# Mutating a minibinder against chorismate mutase

The target was a bacterial chorismate mutase.

Target sequence: MTSTFPHELLALRASIDNIDAALMHMLAERFRCTKAIGALKARQGLPASDPEREQSQIQRLRSLASTSGLDPDFAEKFLTFTIDEVIRHHRAAAAR

Starting binder sequence: SLEDLLNDDGGDGLLVFALSFIRTKLKERGGDLGYFTEEDVEELKEKARKMSDEFLKIIEENQ

A model of the two together, with the target as the first chain:
């Protein structure tokens, strides 16, 4: 019996690493957009948070997660954490 | 409109794109078990930057 280090395991690990890299790039681009929106809000005197918009975002992502085989509760936790960080940055921009 | 820009903070579009892109690539290559490659990362990165650049251009035009 040939016992080789599982090439499939190495391939799966590389795939996960690439997915993680893709996620980081997407988050960076997302924050790039929300940072620009924060600056616009600060110039226009608009509030940092918009709870109705935030609920819309959560429902859309939960729906996408459900159809993609991802736990929608996890997706909501992830997006909520991300939104909270965006709001924190928007409040800092408004304070300037 | 300014309200439309604020409601489309770029977040939903990029997240939807990322999930769809990754799922499609994995499905195309493996039936049940696809792999996400370094080339896929570069393609996603290029497309994501193009999306964010277009969004930021609209924001800049409304400043």

All structures, and all effects of mutations on binding, were computed rather than measured.

## Variant 1

The binder's glycine 11 was mutated to serine and isoleucine 59 to valine. Gly11, in helix 2, had grazed target Arg30, and Ile59, in helix 3, had brushed target Ala36, Ile37 and Leu40.

Predicted affinity rose, and this variant became the running best. Ser11 packed against target Arg30, while Val59 remained peripheral. Serine may have filled a small gap, though neither mutation was tested alone.

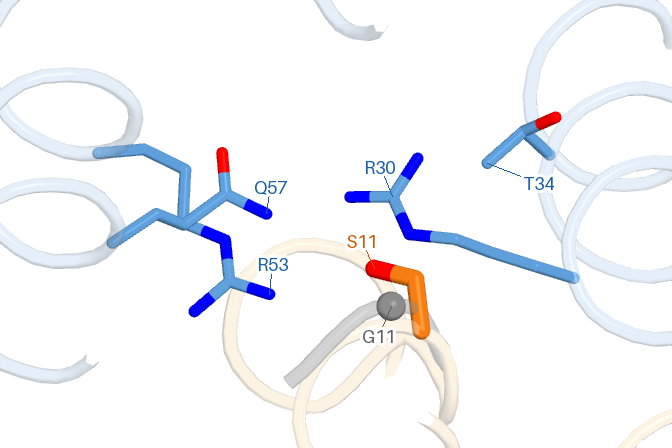
Glycine 11 to serine (old in gray, new in orange), with target Arg30, Thr34, Arg53 and Gln57 in blue. Dashes in these pictures mark polar contacts in a single prediction; the description keeps to bonds found in a majority of the models.

## Variant 2

Binder asparagine 7 was changed to lysine and alanine 48 to leucine. Asn7 had made a backbone hydrogen bond to target Arg53, and Ala48 had rested against target Glu29.

The pair outperformed the running best in silico and was carried forward. Lys7 kept the backbone bond, and Leu48 reached across target His25, Met26 and Glu29. That broader nonpolar cover plausibly contributed.

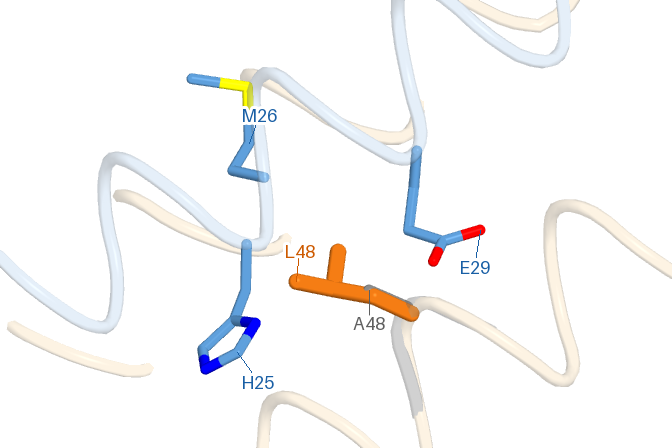
Alanine 48 to leucine, with target His25, Met26 and Glu29.

## Variant 3

This variant took binder leucine 6 to alanine and aspartate 12 to arginine. Leu6 had contacted target Lys41 and Leu46. Asp12 had formed salt bridges with target Arg53 and Arg60 and a hydrogen bond with Gln57.

Predicted affinity fell steeply, and both mutations were dropped. Ala6 had no steady contact, and Arg12 put a positive charge beside the two target arginines. Repulsion probably compounded the lost packing.

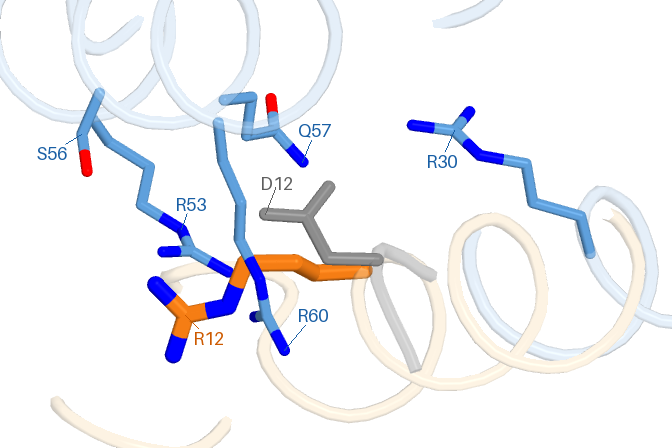
Aspartate 12 to arginine, with target Arg30, Arg53, Gln57 and Arg60.

## Variant 4

In binder helix 3, aspartate 53 went to glutamine and leucine 56 to tryptophan. Both had engaged target Arg32, Asp53 through a salt bridge and Leu56 through packing.

The variant scored below the running best and was set aside. Gln53 lost hold of the target, while Trp56 lay against target Arg32, Cys33 and Ala36 and hydrogen-bonded to Glu29. The larger ring may not have repaid the missing charge pair.

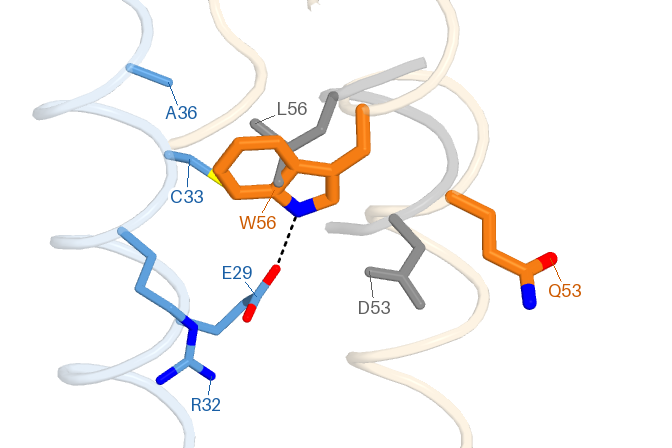
Leucine 56 to tryptophan and aspartate 53 to glutamine, with target Glu29, Arg32, Cys33 and Ala36.

## Variant 5

Binder glutamate 38 was mutated to glutamine and serine 52 to phenylalanine. Glu38 had skimmed target Asn18, whereas Ser52 had hydrogen-bonded to target Glu29 and Arg32.

The combination was predicted to be very harmful and was discarded. No reliable complex emerged, so new contacts could not be read. Phenylalanine lacks serine's hydroxyl and might also have crowded this polar spot.

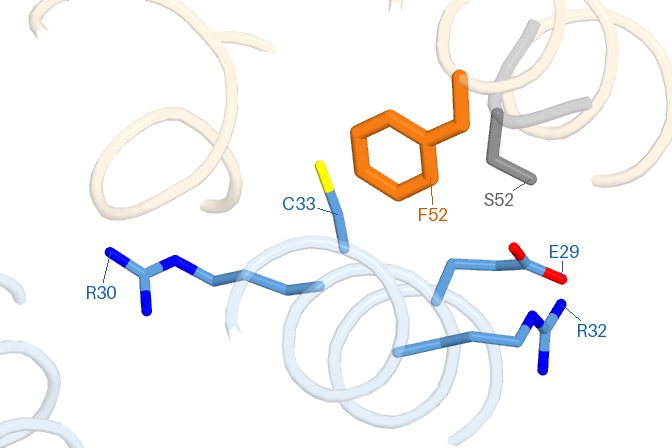
Serine 52 to phenylalanine, with target Glu29, Arg30, Arg32 and Cys33.

## Variant 6

Leucine 5 and arginine 23 of the binder each changed to methionine. Leu5 had lightly touched target Ile37 and Leu40, and Arg23 had leaned on target Ser68.

Predicted affinity held about level, so the running best stayed. Met5 grazed target Leu40 and Met23 grazed target Ser68, suggesting that neither original side chain was essential.

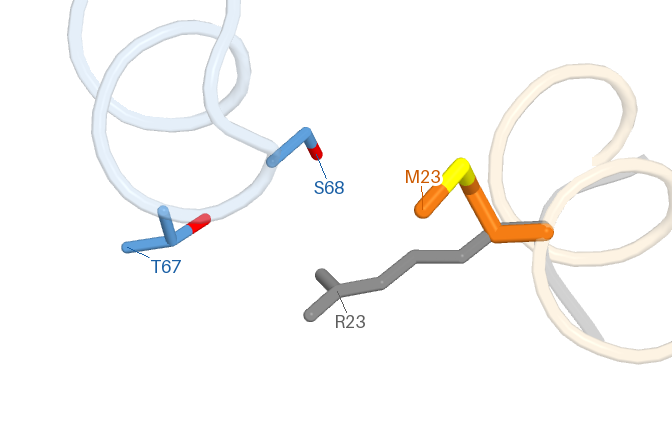
Arginine 23 to methionine, with target Thr67 and Ser68.

## Variant 7

Here binder arginine 23 went to tyrosine and arginine 49 to lysine. Arg23 had contacted target Ser68. Arg49 had formed a salt bridge with target Glu29 while lying against the like-charged target Arg32.

The variant badly underperformed in silico and was not kept. It could not be placed confidently on the target, leaving the cause uncertain. A poorly fitting ring or a weakened salt bridge could have contributed.

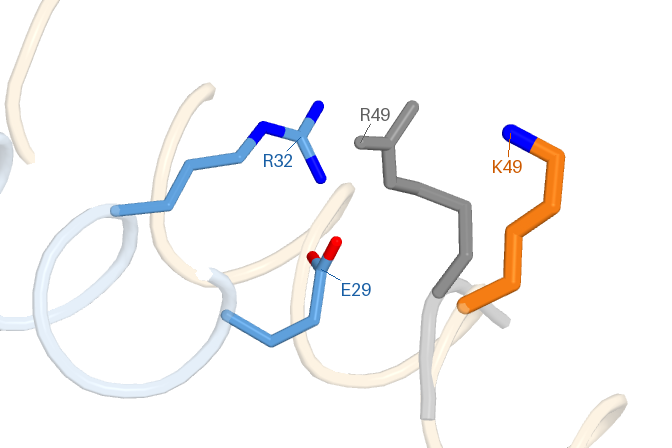
Arginine 49 to lysine, overlaid on the earlier design's pose, with target Glu29 and Arg32.

## Variant 8

The binder's lysine 7 was mutated to aspartate and alanine 18 to tryptophan. Lys7 had made a backbone hydrogen bond to target Arg53, and Ala18 had sat against target Met26.

The pair was predicted to be harmless but brought no gain, and was not adopted. Asp7 preserved the bond, which needs no particular side chain. Trp18 covered target Ala22, Leu23 and Met26 and hydrogen-bonded to Ala22's backbone. Losses elsewhere, including binder Ser11's bond to target Arg53, may have offset this.

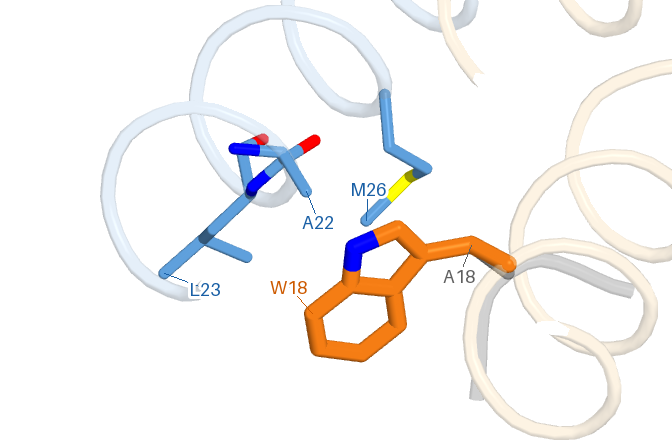
Alanine 18 to tryptophan, with target Ala22, Leu23 and Met26.

## Variant 9

Binder leucine 6 was changed to alanine and leucine 26 to serine. Leu6 had nestled against target Lys41 and Leu46, while Leu26 had just reached target Ser15 and Ile19.

These mutations were predicted to diminish binding and were left behind. Ala6 only brushed target Ile37, and Ser26 made no lasting contact. Both variants containing Ala6 lost ground, hinting that leucine's reach mattered.

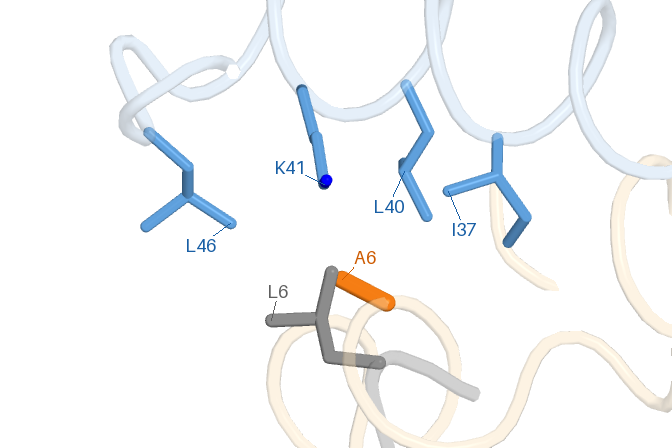
Leucine 6 to alanine, with target Ile37, Leu40, Lys41 and Leu46.

## Variant 10

In binder helix 2, leucine 14 went to isoleucine and alanine 18 to glycine. Leu14 had touched target Glu29 and Arg30, and Ala18 had touched target Met26.

Together they were predicted to boost binding, giving a new running best. Ile14 added target Met26 to its contacts as Gly18 largely withdrew from it. Binder Leu19 also met that methionine, and binder Ile22 met target Ala22, so the helix may have settled more snugly.

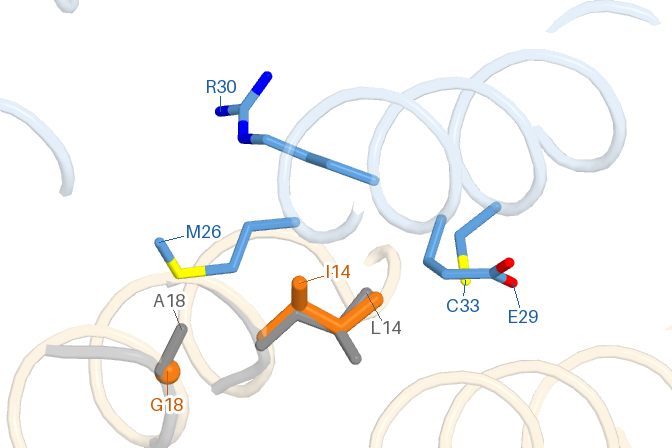
Leucine 14 to isoleucine and alanine 18 to glycine, with target Met26, Glu29, Arg30 and Cys33.

## Variant 11

This variant changed binder phenylalanine 36 to tyrosine and leucine 48 to alanine. Phe36, in a loop, had lain against target Asn18, Ile19 and Ala22, with backbone hydrogen bonds to Ser15 and Asn18. Leu48 had spanned target His25, Met26 and Glu29.

It scored far below the running best and was dropped. Tyr36 kept the same contacts, but Ala48 retained only target Glu29. Lost packing was a likely cause, though tyrosine's hydroxyl may have carried its own cost.

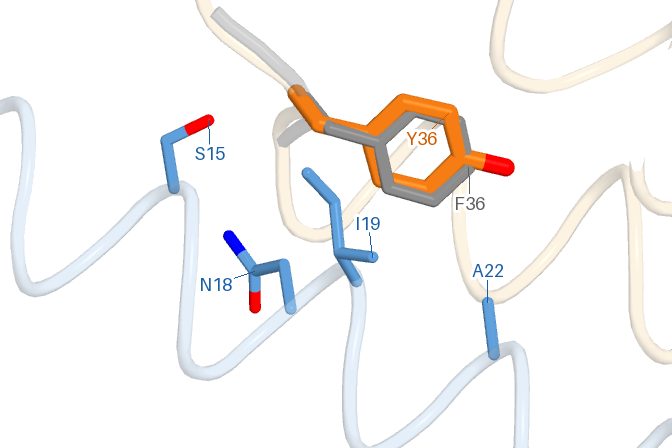
Phenylalanine 36 to tyrosine, with target Ser15, Asn18, Ile19 and Ala22.

## Variant 12

Binder isoleucine 22 was mutated to tryptophan and phenylalanine 55 to serine. Ile22 had contacted target Ala22, and Phe55 had covered target Cys33 and Ile37.

Predicted affinity fell sharply, and the running best stood. Neither new residue held steady contact with the target. Serine was probably too small and polar for its hydrophobic patch, and tryptophan perhaps too bulky for isoleucine's place.

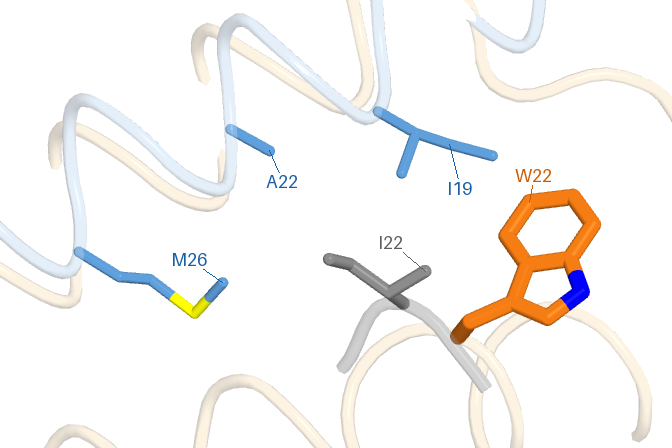
Isoleucine 22 to tryptophan, with target Ile19, Ala22 and Met26.

## Variant 13

Leucine 2 and glycine 18 of the binder both went to arginine. Leu2 had rested on target Leu40 and Gln44, and Gly18 had grazed target Met26.

Predicted to diminish binding severely, the pair was rejected. No trustworthy pose was available to explain why. Since tryptophan had been tolerated at position 18, placing charge against nonpolar surface seemed a likelier problem than size alone.

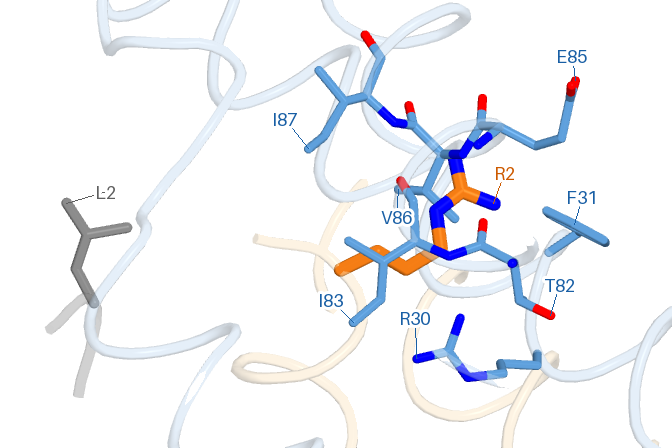
Leucine 2 to arginine, overlaid on the earlier design's pose, with target residues including Arg30, Phe31, Ile83 and Val86.

## Variant 14

The binder's leucine 19 changed to tyrosine and aspartate 53 to glutamine. Leu19 had packed against target Met26 and Leu64, and Asp53 had paired with target Arg32.

The variant underperformed in silico and was not retained. Tyr19 kept target Leu64 and hydrogen-bonded to Ser68 but left Met26. Gln53 again lost the salt bridge, a plausible liability shared with variant 4.

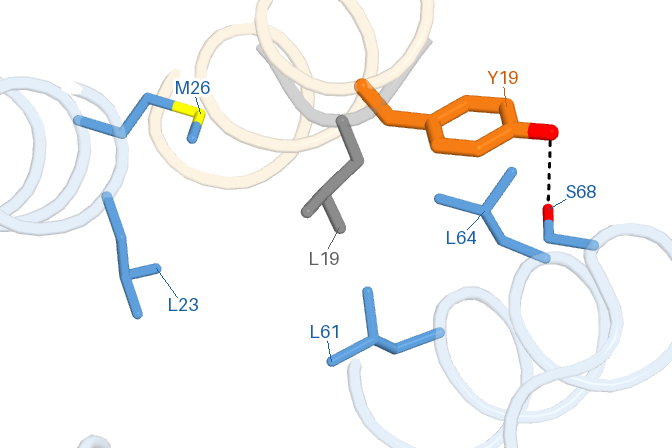
Leucine 19 to tyrosine, with target Met26, Leu64 and Ser68.

## Variant 15

Binder leucine 48 went to alanine and arginine 49 to lysine. Leu48 had covered target His25, Met26 and Glu29, and Arg49 had salt-bridged to target Glu29 beside Arg32.

The pair was predicted to be harmful and was set aside. Ala48 touched only target Glu29, while Lys49 lost the salt bridge yet stayed near target Arg32's positive charge. Both shorter side chains probably gave up useful interactions.

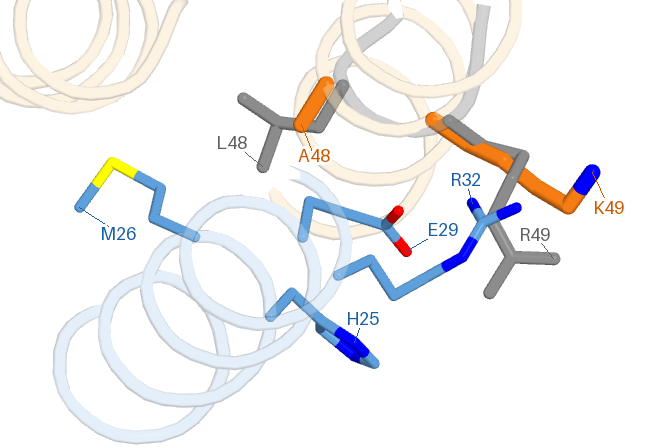
Arginine 49 to lysine and leucine 48 to alanine, with target His25, Met26, Glu29 and Arg32.

## Variant 16

Binder lysine 7 was mutated to asparagine and glycine 34 to isoleucine. Lys7 had made its backbone bond to target Arg53, and Gly34, in a loop, had skimmed target Ser15.

Predicted affinity fell, and neither mutation was kept. Asn7 only brushed target Arg53, and Ile34 scarcely reached target Leu12 and Ser15. Asparagine had supported the backbone bond earlier, so the cause was unclear, though isoleucine may have strained the loop.

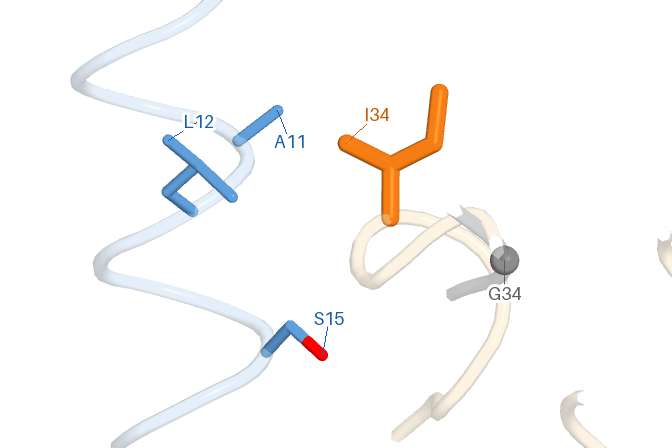
Glycine 34 to isoleucine, with the old binder overlaid on the new pose beside target Ala11, Leu12 and Ser15.

## What the predictions favor

Variant 10 was the overall best, scoring far above the start with a confidently predicted interface. It carried the new residues Lys7, Ser11, Ile14, Gly18, Leu48 and Val59.

Final binder sequence: SLEDLLKDDGSDGILVFGLSFIRTKLKERGGDLGYFTEEDVEELKEKLRKMSDEFLKIVEENQ

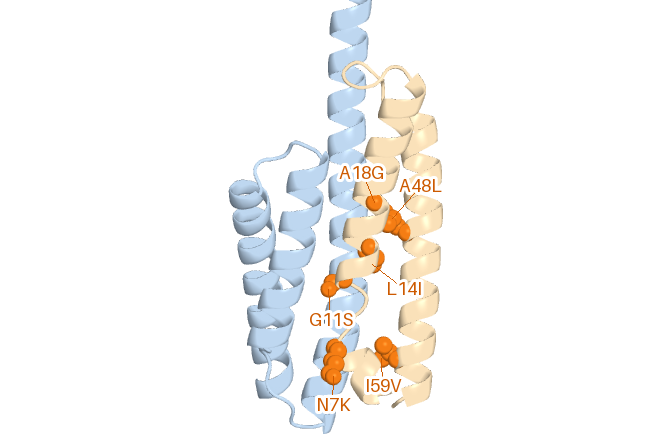
The final complex, with the target in pale blue, the binder in pale orange and side chains that differ from the start as orange spheres.

Because mutations came in pairs, preferences at single positions are inferences. The predictions favor aliphatic side chains at binder positions 14, 19 and 48 around target Met26. They also favor flanking hydrophobic contacts: binder Phe36 on target Ile19 and Ala22, binder Phe55 on target Cys33 and Ile37, and binder Leu6 on target Lys41 and Leu46.

The target's charged residues appear to want matched partners: binder Asp12 for target Arg53 and Arg60, binder Asp53 for target Arg32, and binder Arg49 for target Glu29. Small hydrogen-bonding serines suit binder positions 11 and 52.

The predictions disfavor positive charge at binder position 12, broken salt bridges and trimmed hydrophobic anchors. Extra aromatic bulk never came with a predicted gain, even when it added contacts.